Researcher: Let's start with the target, a family 1 glycosylhydrolase from Bacillota; the chain here may be one domain of it. The target sequence is: MKKLPEDFIFGGATAAYQAEGATKEGGKGPVAWDEFLEKQGRFLADPASDFYHKYPEDLELCSMFGVNGVRLSIAWSRIFPEGTGRINPEGVKFYHDVLAEAKKYGIKVFVTLHHFDTPKALFDQGDFLNRDTLDAFADYAKFCFEEYPEVEYWTTFNEIYPIATNQYLLGIFPPGIKYDLTKVIACLHNMMVAHARVVNLFKENGYSGQIGVVHSLETKYPASEAPEDIHAAFLDDALSIRFLLDATYKGGYSKETLEALDEICAANNASYDFPEEDFVELEKAKDRNDYLGINHYSSHFVKAYNGENAIHHNGTGDKGTGSYKVKGIGERIYKEGLERTDWDWLFYPQLGVKLCSMAGGGV
The binder is a 75-residue minibinder, and its starting design is: RKYLMIIFDFNNEKNPSINFPVFLFPPIDDETDDEEIELYEYLFKETSKLVKKYRKQGDVKKLLKSVNELLSKFR

The predicted pose of the binder on its target:
């Protein structure tokens, strides 16, 4: 039987807002989630799992059971409470202390710069729809690269596609906007440009280590062999997968991607306008990604749909969705019972990447 | 591009601030050995079973011990 590679990581993952708690301690600035969760009467982010105080215990647990890597994120608003300008020394120190504890146990740390938690000051000015946020993110990233040179693995964003769609299509993330495909597409593009700019500055300043992005890539299968179902799956794939892979690895969007976007936009009275200078950044970055992270989730079956938007969600992830019908794209049919052990390989020849897609799993 | 990081985040809802397990694999392409692919599929299947079992029990230490024992068979 085959042996594991020497560089295989048995790891764990955490994210700042989901796990740290201490949302008002240590000089941390607010994020939009603070108010959003309070208004909904859902679980609050404080104390959450209290990683802010319990990281020594939790990292010790890792070492006891052969865990040799941990993915975490930096809370941007712990470093820059207002997103830009003033640096918070307590927040800077906290991540030094976490990294030192991990080093004590020989645990490799994979650091994500943005995990759903844009500082509220920037979020209130439009989040990544506002081009100034791209500048602020680049400055924040540069600070982190220089402050934490011991970090071997950097990730710019966790799951750009869910951010854009949950904020502007489903309305289950702040600001709670539904069915706005103009904002979805603008958010996807602007975040990929932000990623590319950070990759470029990382490489051009000669920082040691590796940099990549984590995408949510869930394969879209046609619900049947009917041509209209094949086309619906193609449109959904173009928006949810190909758009991001093109921006990550091709320096821009393929003809097929743009044709799909045009069809989607025409059906939804939506539009997109990508500044030409953005493609300079994307082109420079296309071969500079050291890795691609993939959060593994289920696949979707997509059938043709000619109706109005009808997405009904309980607020607890895709599996809690009663209906996923998108005007001008299709209807997602989520099939229970497909296990993550069913290999379905999607090959993107223009990228040289083989995607692994499995059914089942968490949110 | 040195690695394809495939993150199998099995979100253990009752446990410490760290969700387990997460795996990092070497790159997978159309030239990857079939035995290597079979190993990764096997590990994913068996790990998914362990996560489901111990999620109900809320016992992260038993989960980690069992996953580590599974992996040790292939080291």
């Amino acid at each position: 039987m085959k042996k594991l590679p020497e560089d295989f990581i048995f790891g764990g993952a955490t994210a700042a807002y989901q796990a740290e708690g201490a949302t008002k301690e240590g000089g941390k600035g607010p994020v939009a989630w603070d108010e959003f969760l309070e208004k909904q009467g859902r679980f609050l982010a404080d104390p959450a799992s209290d990683f802010y105080h319990k990281y020594p215990e939790d990292l010790e647990l890792c070492s006891m059971f052969g865990v040799n890597g941990v993915r975490l994120s930096i809370a941007w608003s712990r470093i820059f409470p207002e997103g830009t300008g003033r640096i918070n020394p307590e927040g800077v120190k906290f991540y030094h202390d976490v990294l030192a504890e991990a080093k004590k146990y020989g645990i490799k740390v994979f650091v994500t710069l943005h995990h759903f938690d844009t500082p509220k000051a920037l979020f209130d000015q439009g989040d990544f729809l506002n081009r100034d946020t791209l500048d602020a993110f680049a400055d924040y990233a540069k600070f982190c690269f220089e402050e934490y040179p011991e970090v071997e693995y950097w990730t710019t964003f966790n799951e750009i596609y869910p951010i854009a769609t949950n904020q502007y299509l489903l309305g289950i993330f702040p600001p709670g906007i539904k069915y706005d495909l103009t904002k979805v597409i603008a958010c996807l593009h602007n975040m990929m440009v932000a990623h590319a700019r950070v990759v470029n500055l990382f490489k051009e300043n000669g920082y040691s280590g590796q940099i990549g992005v984590v995408h949510s890539l869930e394969t879209k299968y046609p619900a049947s062999e009917a041509p209209e179902d094949i086309h619906a799956a193609f449109l959904d794939d173009a928006l949810s997968i190909r758009f991001l892979l093109d921006a990550t690895y091709k320096g821009g969007y393929s003809k097929e991607t743009l044709e799909a976007l045009d069809e989607i936009c025409a059906a939804n009275n939506a539009s997109y306008d990508f500044p030409e200078e953005d493609f300079v950044e994307l082109e420079k970055a296309k071969d500079r990604n050291d890795y691609l992270g993939i959060n593994h989730y289920s696949s979707h079956f997509v059938k043709a749909y000619n109706g109005e938007n009808a997405i009904h969600h309980n607020g607890t992830g895709d599996k809690g969705t009663g209906s996923y019908k998108v005007k001008g794209i299709g209807e997602r049919i989520y099939k229970e019972g497909l296990e993550r052990t069913d290999w379905d390989w999607l090959f993107y020849p223009q990228l040289g990447v083989k995607l692994c897609s499995m059914a089942g799993g968490g949110v | 591009r040195k690695y394809l990081m495939i993150i199998f985040d099995f979100n253990n809802e009752k446990n410490p601030s760290i969700n387990f397990p997460v795996f990092l694999f070497p790159p997978i392409d159309d030239e990857t050995d079939d035995e290597e692919i079979e190993l990764y599929e096997y590990l994913f299947k068996e790990t998914s079973k362990l996560v489901k079992k111990y999620r109900k029990q809320g016992d992260v230490k038993k989960l980690l011990k069992s996953v580590n024992e599974l992996l040790s068979k292939f080291r």
How does it sit?

Modeller: It lays two strands and two helices on the target. Binder strand 1 pairs with the target around L292, with binder K2 bonding to D290. Binder strand 2, from P21 to P26, runs along target residues I9 to A13, and its phenylalanines press on F8 and F10. Helix 1 sits over the target's K2, L4 and P5, where binder D33 forms a salt bridge with K2. Helix 2 covers F10, L61 and F65. All of this is computed, structures and outcomes alike: when we speak of better or worse binding, we mean a model's prediction, not a measurement.

Researcher: Step 1 combines V to Q at position 22, L to K at position 24 and E to K at position 36. Is this variant worth pursuing for binding?

Modeller: No, it is predicted to bind far worse, so the template stays. V22 and L24 pair with the target's G11 and I9 through their backbones and pack there, while E36 lies against the target's K2. The model finds no placement it trusts for the variant. A likely reason is that polar and charged side chains suit this greasy strand poorly, though the three mutations can't be separated.

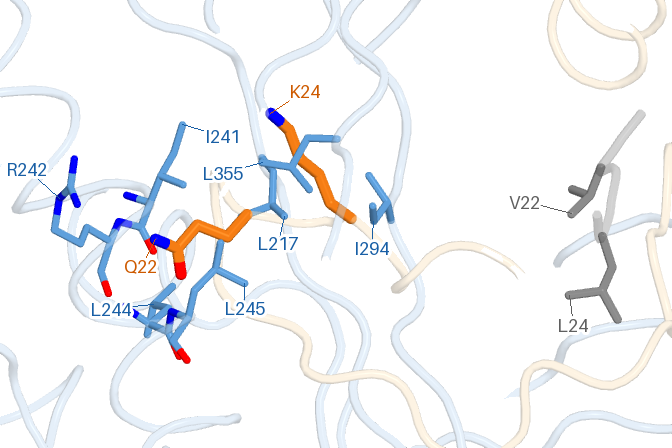
V to Q at position 22 and L to K at position 24, laid onto the template's pose, with the old side chains gray, the new ones orange and target residues such as L244, L245 and I294 blue. Throughout, dashed lines are the polar contacts of just the one model drawn; a bond that most other predictions lack is treated as absent in the text.

Researcher: Step 2 returns to the starting template with D to E at position 33, Y to F at position 40 and R to H at position 75. Does the binder bind the target better with these?

Modeller: No, worse, by prediction, and the template is kept. E33 still forms the salt bridge with the target's K2. On helix 1, Y40 packs on P5 and W343, but F40 keeps only P5. The lost hydroxyl may matter there. Position 75, at the chain's end, has only glancing contacts either way.

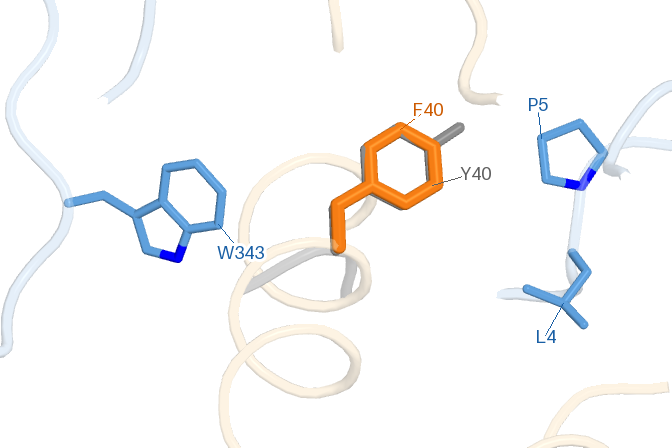
Y to F at position 40, with the target's L4, P5 and W343.

Researcher: For step 3, rate L to Y at position 4, S to L at position 17 and L to F at position 39 as positive, negative or null for affinity.

Modeller: Negative, most likely, in the model's view; the template stands. In the loop before strand 2, S17 hydrogen-bonds to the target's D58 and T14. L17 packs on Q18 instead, and its side chain can't form such bonds, which may be part of the cost. On strand 1, position 4 trades L292 for V353, while F39 on helix 1 gains K3. The whole pose shifts, so blame can't be assigned.

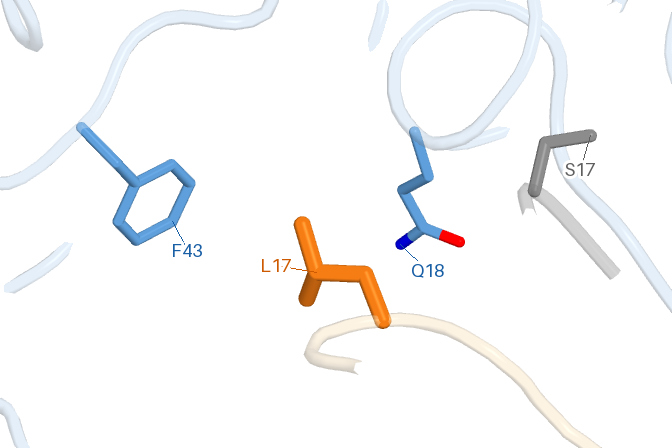
S to L at position 17, the old binder laid onto the new pose, with the target's Q18 and F43.

Researcher: Step 4 has F to T at position 20, V to S at position 22 and F to M at position 25. Can that be regarded as beneficial for engagement of the target?

Modeller: No, it is detrimental, and the predicted loss is large. The template doesn't change. F20 packs on the target's G12, C62 and V67, V22 pairs with G11, and F25 presses on F8. With all three replaced, the model can't settle on a placement. Smaller, more polar side chains at 20 and 22 probably give up greasy contact, but this step doesn't isolate either one.

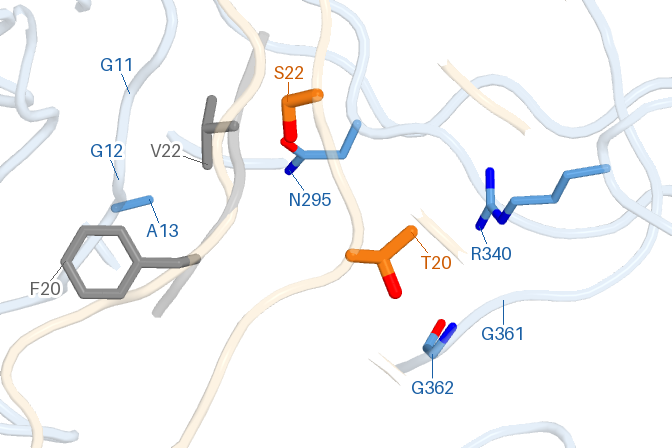
V to S at position 22 and F to T at position 20, laid onto the template's pose, with the target's G11, G12 and A13.

Researcher: Step 5 tries M to A at position 5, I to F at position 7 and Y to M at position 40. Is it likely to gain or lose affinity for the target?

Modeller: Likely to lose affinity, according to the prediction, so the template carries on. On strand 1, A5 keeps its backbone pairing but no longer packs on the target's Y291, probably because alanine is too short. F7 gains packing on R71 and backbone bonds with I294 and H296. M40 has no lasting contact where Y40 had P5 and W343. The gains at 7 evidently don't cover the rest.

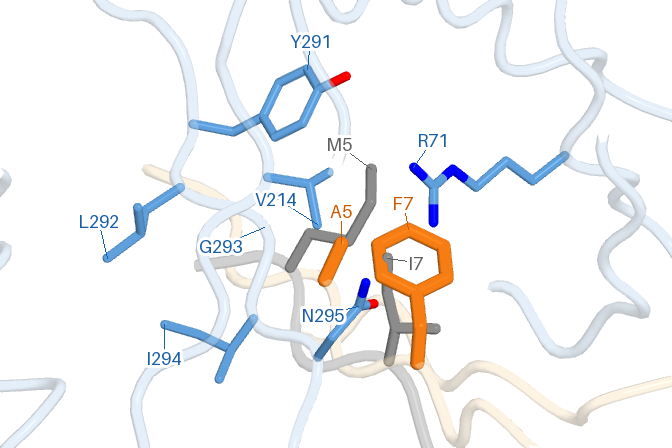
I to F at position 7 and M to A at position 5, with the target's R71, Y291 and I294.

Researcher: Step 6 pairs D to E at position 33 with E to K at position 36, plus S to G at position 48. What change in affinity is predicted?

Modeller: Predicted affinity falls, and the template remains. D33 and E36 both sit by the target's K2, and neither replacement holds it. K36 puts a positive charge near another positive charge, a plausible cause. G48, on helix 1, only grazes W343. On helix 2, N68 also loses its bond to the backbone of the target's F65.

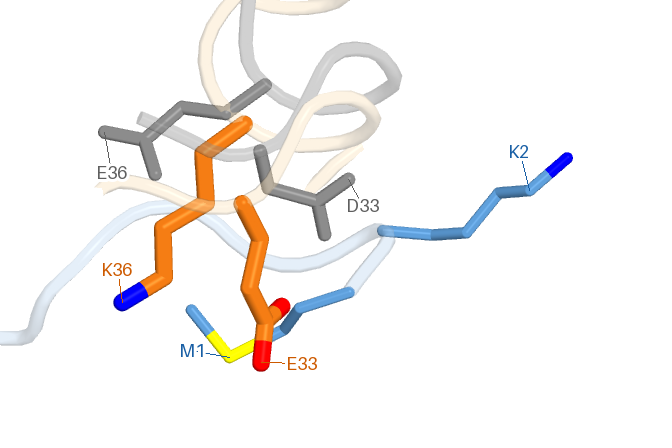
E to K at position 36 and D to E at position 33, with the target's M1 and K2.

Researcher: Step 7 is R to W at position 1, I to Y at position 18 and L to F at position 64. Is it worth pursuing?

Modeller: No, the model expects it to bind worse, and the template holds. W1 gains packing on the target's Y249 and L292. In the loop, Y18 swaps G12, A13 and F51 for T14 and S49, and bonds to D58. On helix 2, F64 drops L61 and picks up V67. That is a fair exchange on paper, so the contacts don't explain the loss.

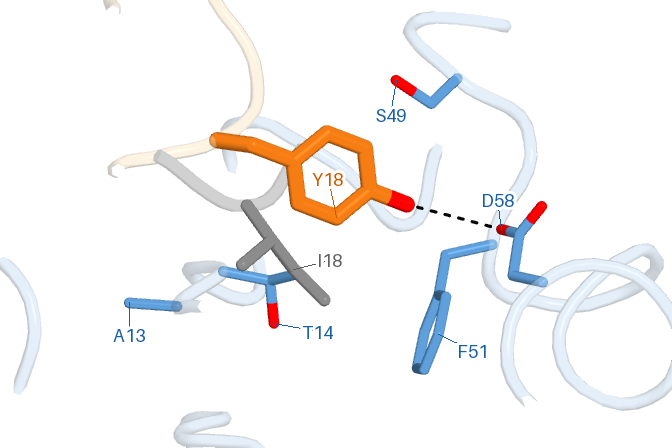
I to Y at position 18, the old binder laid onto the new pose, with the target's T14, S49 and D58.

Researcher: In step 8, does the binder do better with I to M at position 6, V to I at position 67 and F to Y at position 74?

Modeller: Yes, better, by prediction, so all three mutations enter the template. On strand 1, I6 only brushes the target's I294, while M6 packs on it, perhaps because methionine is longer. Neighbouring I7 gains I294 and N295. I67 on helix 2 still packs on F10, and Y74 keeps L4 but gives up M1. Position 6 shows the clearest gain, though the three came together.

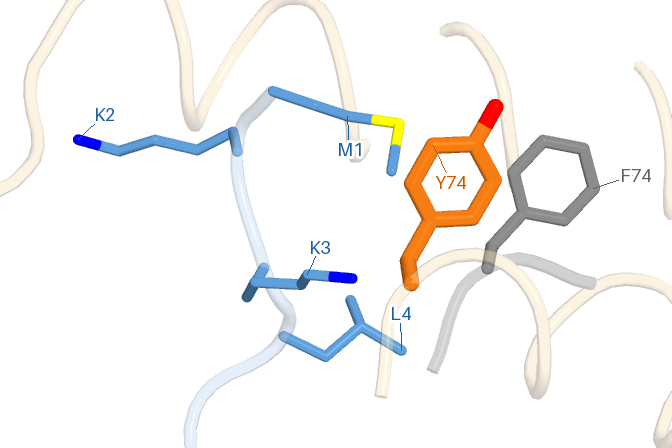
F to Y at position 74, with the target's M1, K3 and L4.

Researcher: Step 9 builds on that new template with M to L at position 6, F to Y at position 25 and R to Q at position 75. Positive, negative or null?

Modeller: Negative, most likely, and strongly so; the step 8 template stays. In that template F25 pairs with the target's I9 and packs on I9, F110, Y153 and Y291, no longer on F8. Y25 falls back to F8 and loses the pairing. L6 merely grazes I294, and I7 lets go of it too. Leucine's shorter reach may contribute, but the mutations are tangled together.

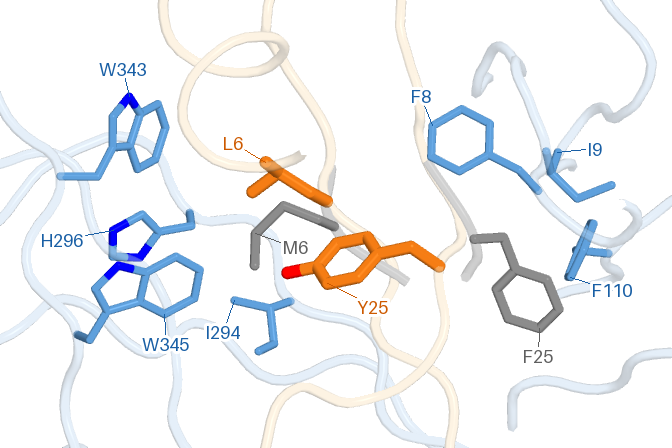
F to Y at position 25 and M to L at position 6, with the target's I9, F110 and I294.

Researcher: Step 10 takes Y to F at position 3, F to A at position 20 and F to T at position 23. Is that beneficial for engagement?

Modeller: No, it is predicted to be highly detrimental, and the template is untouched. Y3 on strand 1 hydrogen-bonds to the target's D7. F20 packs on G12, and F23 on strand 2 covers I9, G11, G12, G69, R71 and F110. The variant gets no trustworthy placement. Losing two aromatic rings is a probable cause, with the missing hydroxyl at position 3 a possible addition.

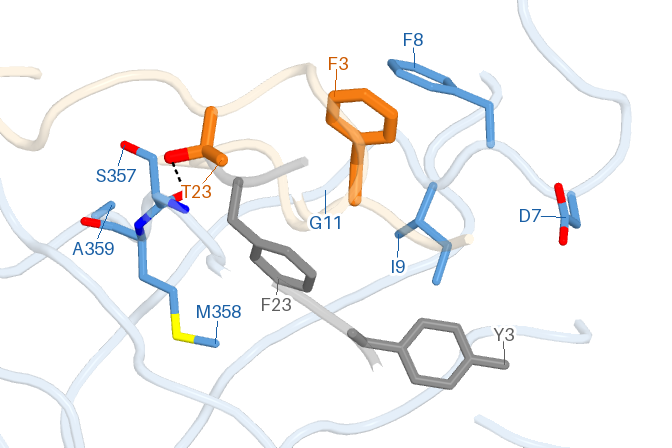
F to T at position 23 and Y to F at position 3, with the target's D7, I9 and G11.

Researcher: Step 11 stays on strand 1 and the loop before it: K to Y at position 2, L to W at position 4 and I to T at position 7. Gain or loss?

Modeller: Likely a loss of affinity, the model says, and the template is retained. K2 of the binder bonds to the backbone of the target's N289 and packs on D290; Y2 moves to V353. Giving up a positive charge beside an acid may hurt. W4 adds L355. T7 bonds to N295 but loses its packing on V214 and I294.

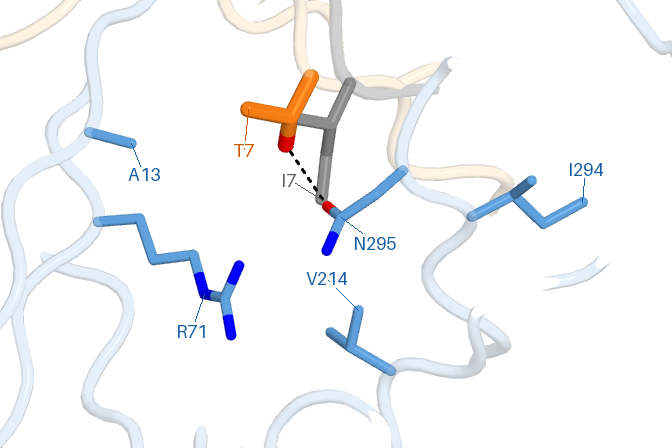
I to T at position 7, with the target's V214, I294 and N295.

Researcher: Step 12 replaces two strand 2 prolines, P to S at position 21 and P to V at position 26, and adds S to D at position 48. How does predicted affinity change?

Modeller: Predicted affinity rises, and this variant becomes the template. S21 keeps its backbone pairing with the target's A13, and V26 still packs on F8. D48 on helix 1 now packs on W345, where S48 only brushed H296. Serine and valine generally suit a strand better than proline, which may help. Some contacts are lost, including a backbone bond from I7 to H296, and the credit can't be divided.

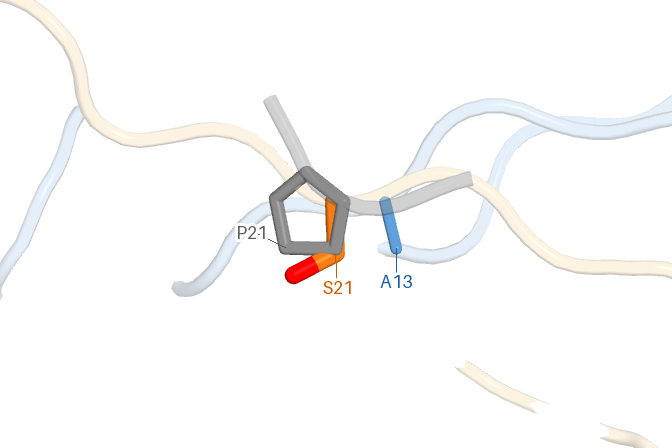
P to S at position 21, with the target's A13.

Researcher: On that template, step 13 makes M to Q at position 5, F to I at position 23 and F to I at position 25. Worth pursuing?

Modeller: No, it is predicted to bind far worse; the step 12 template stays. I23 and I25 keep their backbone pairing with the target's G11 and I9. But I23 packs only on G11, and I25 loses Y153 and Y291. Q5 no longer packs on R71 and F110. Isoleucine is smaller than phenylalanine and not aromatic, so it probably fills this site less well.

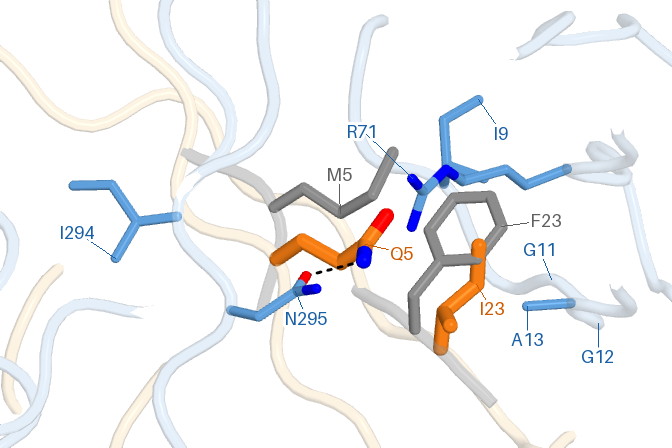
F to I at position 23 and M to Q at position 5, with the target's I9, G11 and R71.

Researcher: Step 14 tests M to L at position 6, F to A at position 25 and E to K at position 41. Does the binder improve?

Modeller: No, it gets worse, by prediction, and the template is kept. A25 retains only its backbone pairing with the target's I9; alanine is probably too small to replace the ring. L6 swaps W345 and Y348 for W343 and L346. K41 on helix 1 gains a salt bridge with D344, which evidently isn't enough.

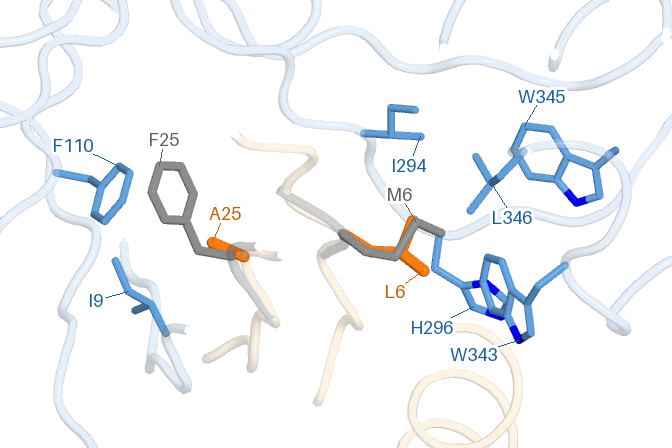
F to A at position 25 and M to L at position 6, with the target's I9, F110 and W345.

Researcher: Step 15 uses F to Y at position 25, Y to F at position 74 and R to Q at position 75. Positive, negative or null?

Modeller: Null, most likely; the model puts it about level, so the template isn't replaced. Y25 keeps every contact F25 had and adds a hydrogen bond to the target's Q210. Against that, F74 loses M1, and Q75 loses the backbone bond to K3. Those changes may offset one another.

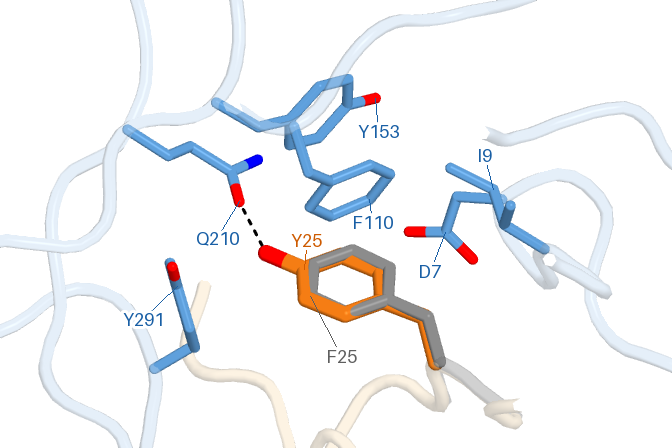
F to Y at position 25, with the target's F110, Y153 and Q210.

Researcher: Which design stands as the overall best?

Modeller: The step 12 design, predicted to bind far better than the starting one. It carries M6, S21, V26, D48, I67 and Y74, and its modelled interface is confident. Its sequence is: RKYLMMIFDFNNEKNPSINFSVFLFVPIDDETDDEEIELYEYLFKETDKLVKKYRKQGDVKKLLKSINELLSKYR

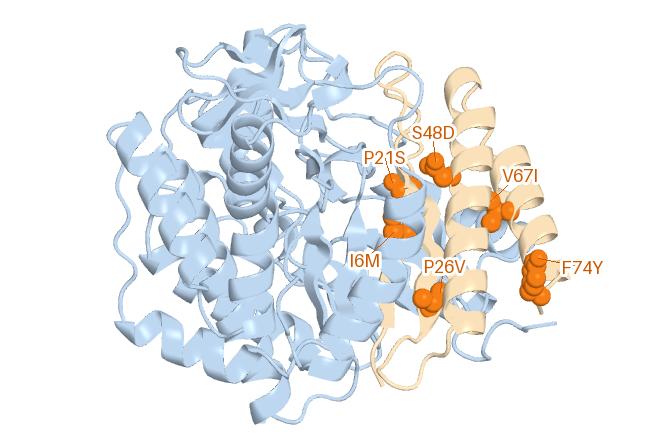
The whole final complex, target pale blue and binder pale orange, with the side chains that differ from the start as orange spheres.

Researcher: So what does this target want from a binder?

Modeller: The predictions favor a greasy, aromatic strand 2. F23 and F25 fill the site around the target's I9, G11 and F110. Threonine or isoleucine at 23, and methionine, isoleucine or alanine at 25, all came in losing combinations. Tyrosine at 25 lost heavily once and held level once, so it seems tolerable in the right company. Keep F20, V22 and L24 greasy too; every polar swap there came with a large predicted loss, never in isolation.

On strand 1, keep Y3 for the target's D7, and M5 and I7 for packing. Methionine at 6 is favored: leucine there lost twice, always with other changes. Keep K2 near the target's D290.

On helix 1, acids at 33 and 36 suit the target's K2. Avoid lysine at 36, and prefer aspartate to glutamate at 33, though neither was tested alone. Y40 is safer than phenylalanine or methionine, and aspartate at 48 came with a gain. On helix 2, greasy L64, I67 and L71 cover F10 and its neighbours. At 74, either aromatic seems workable.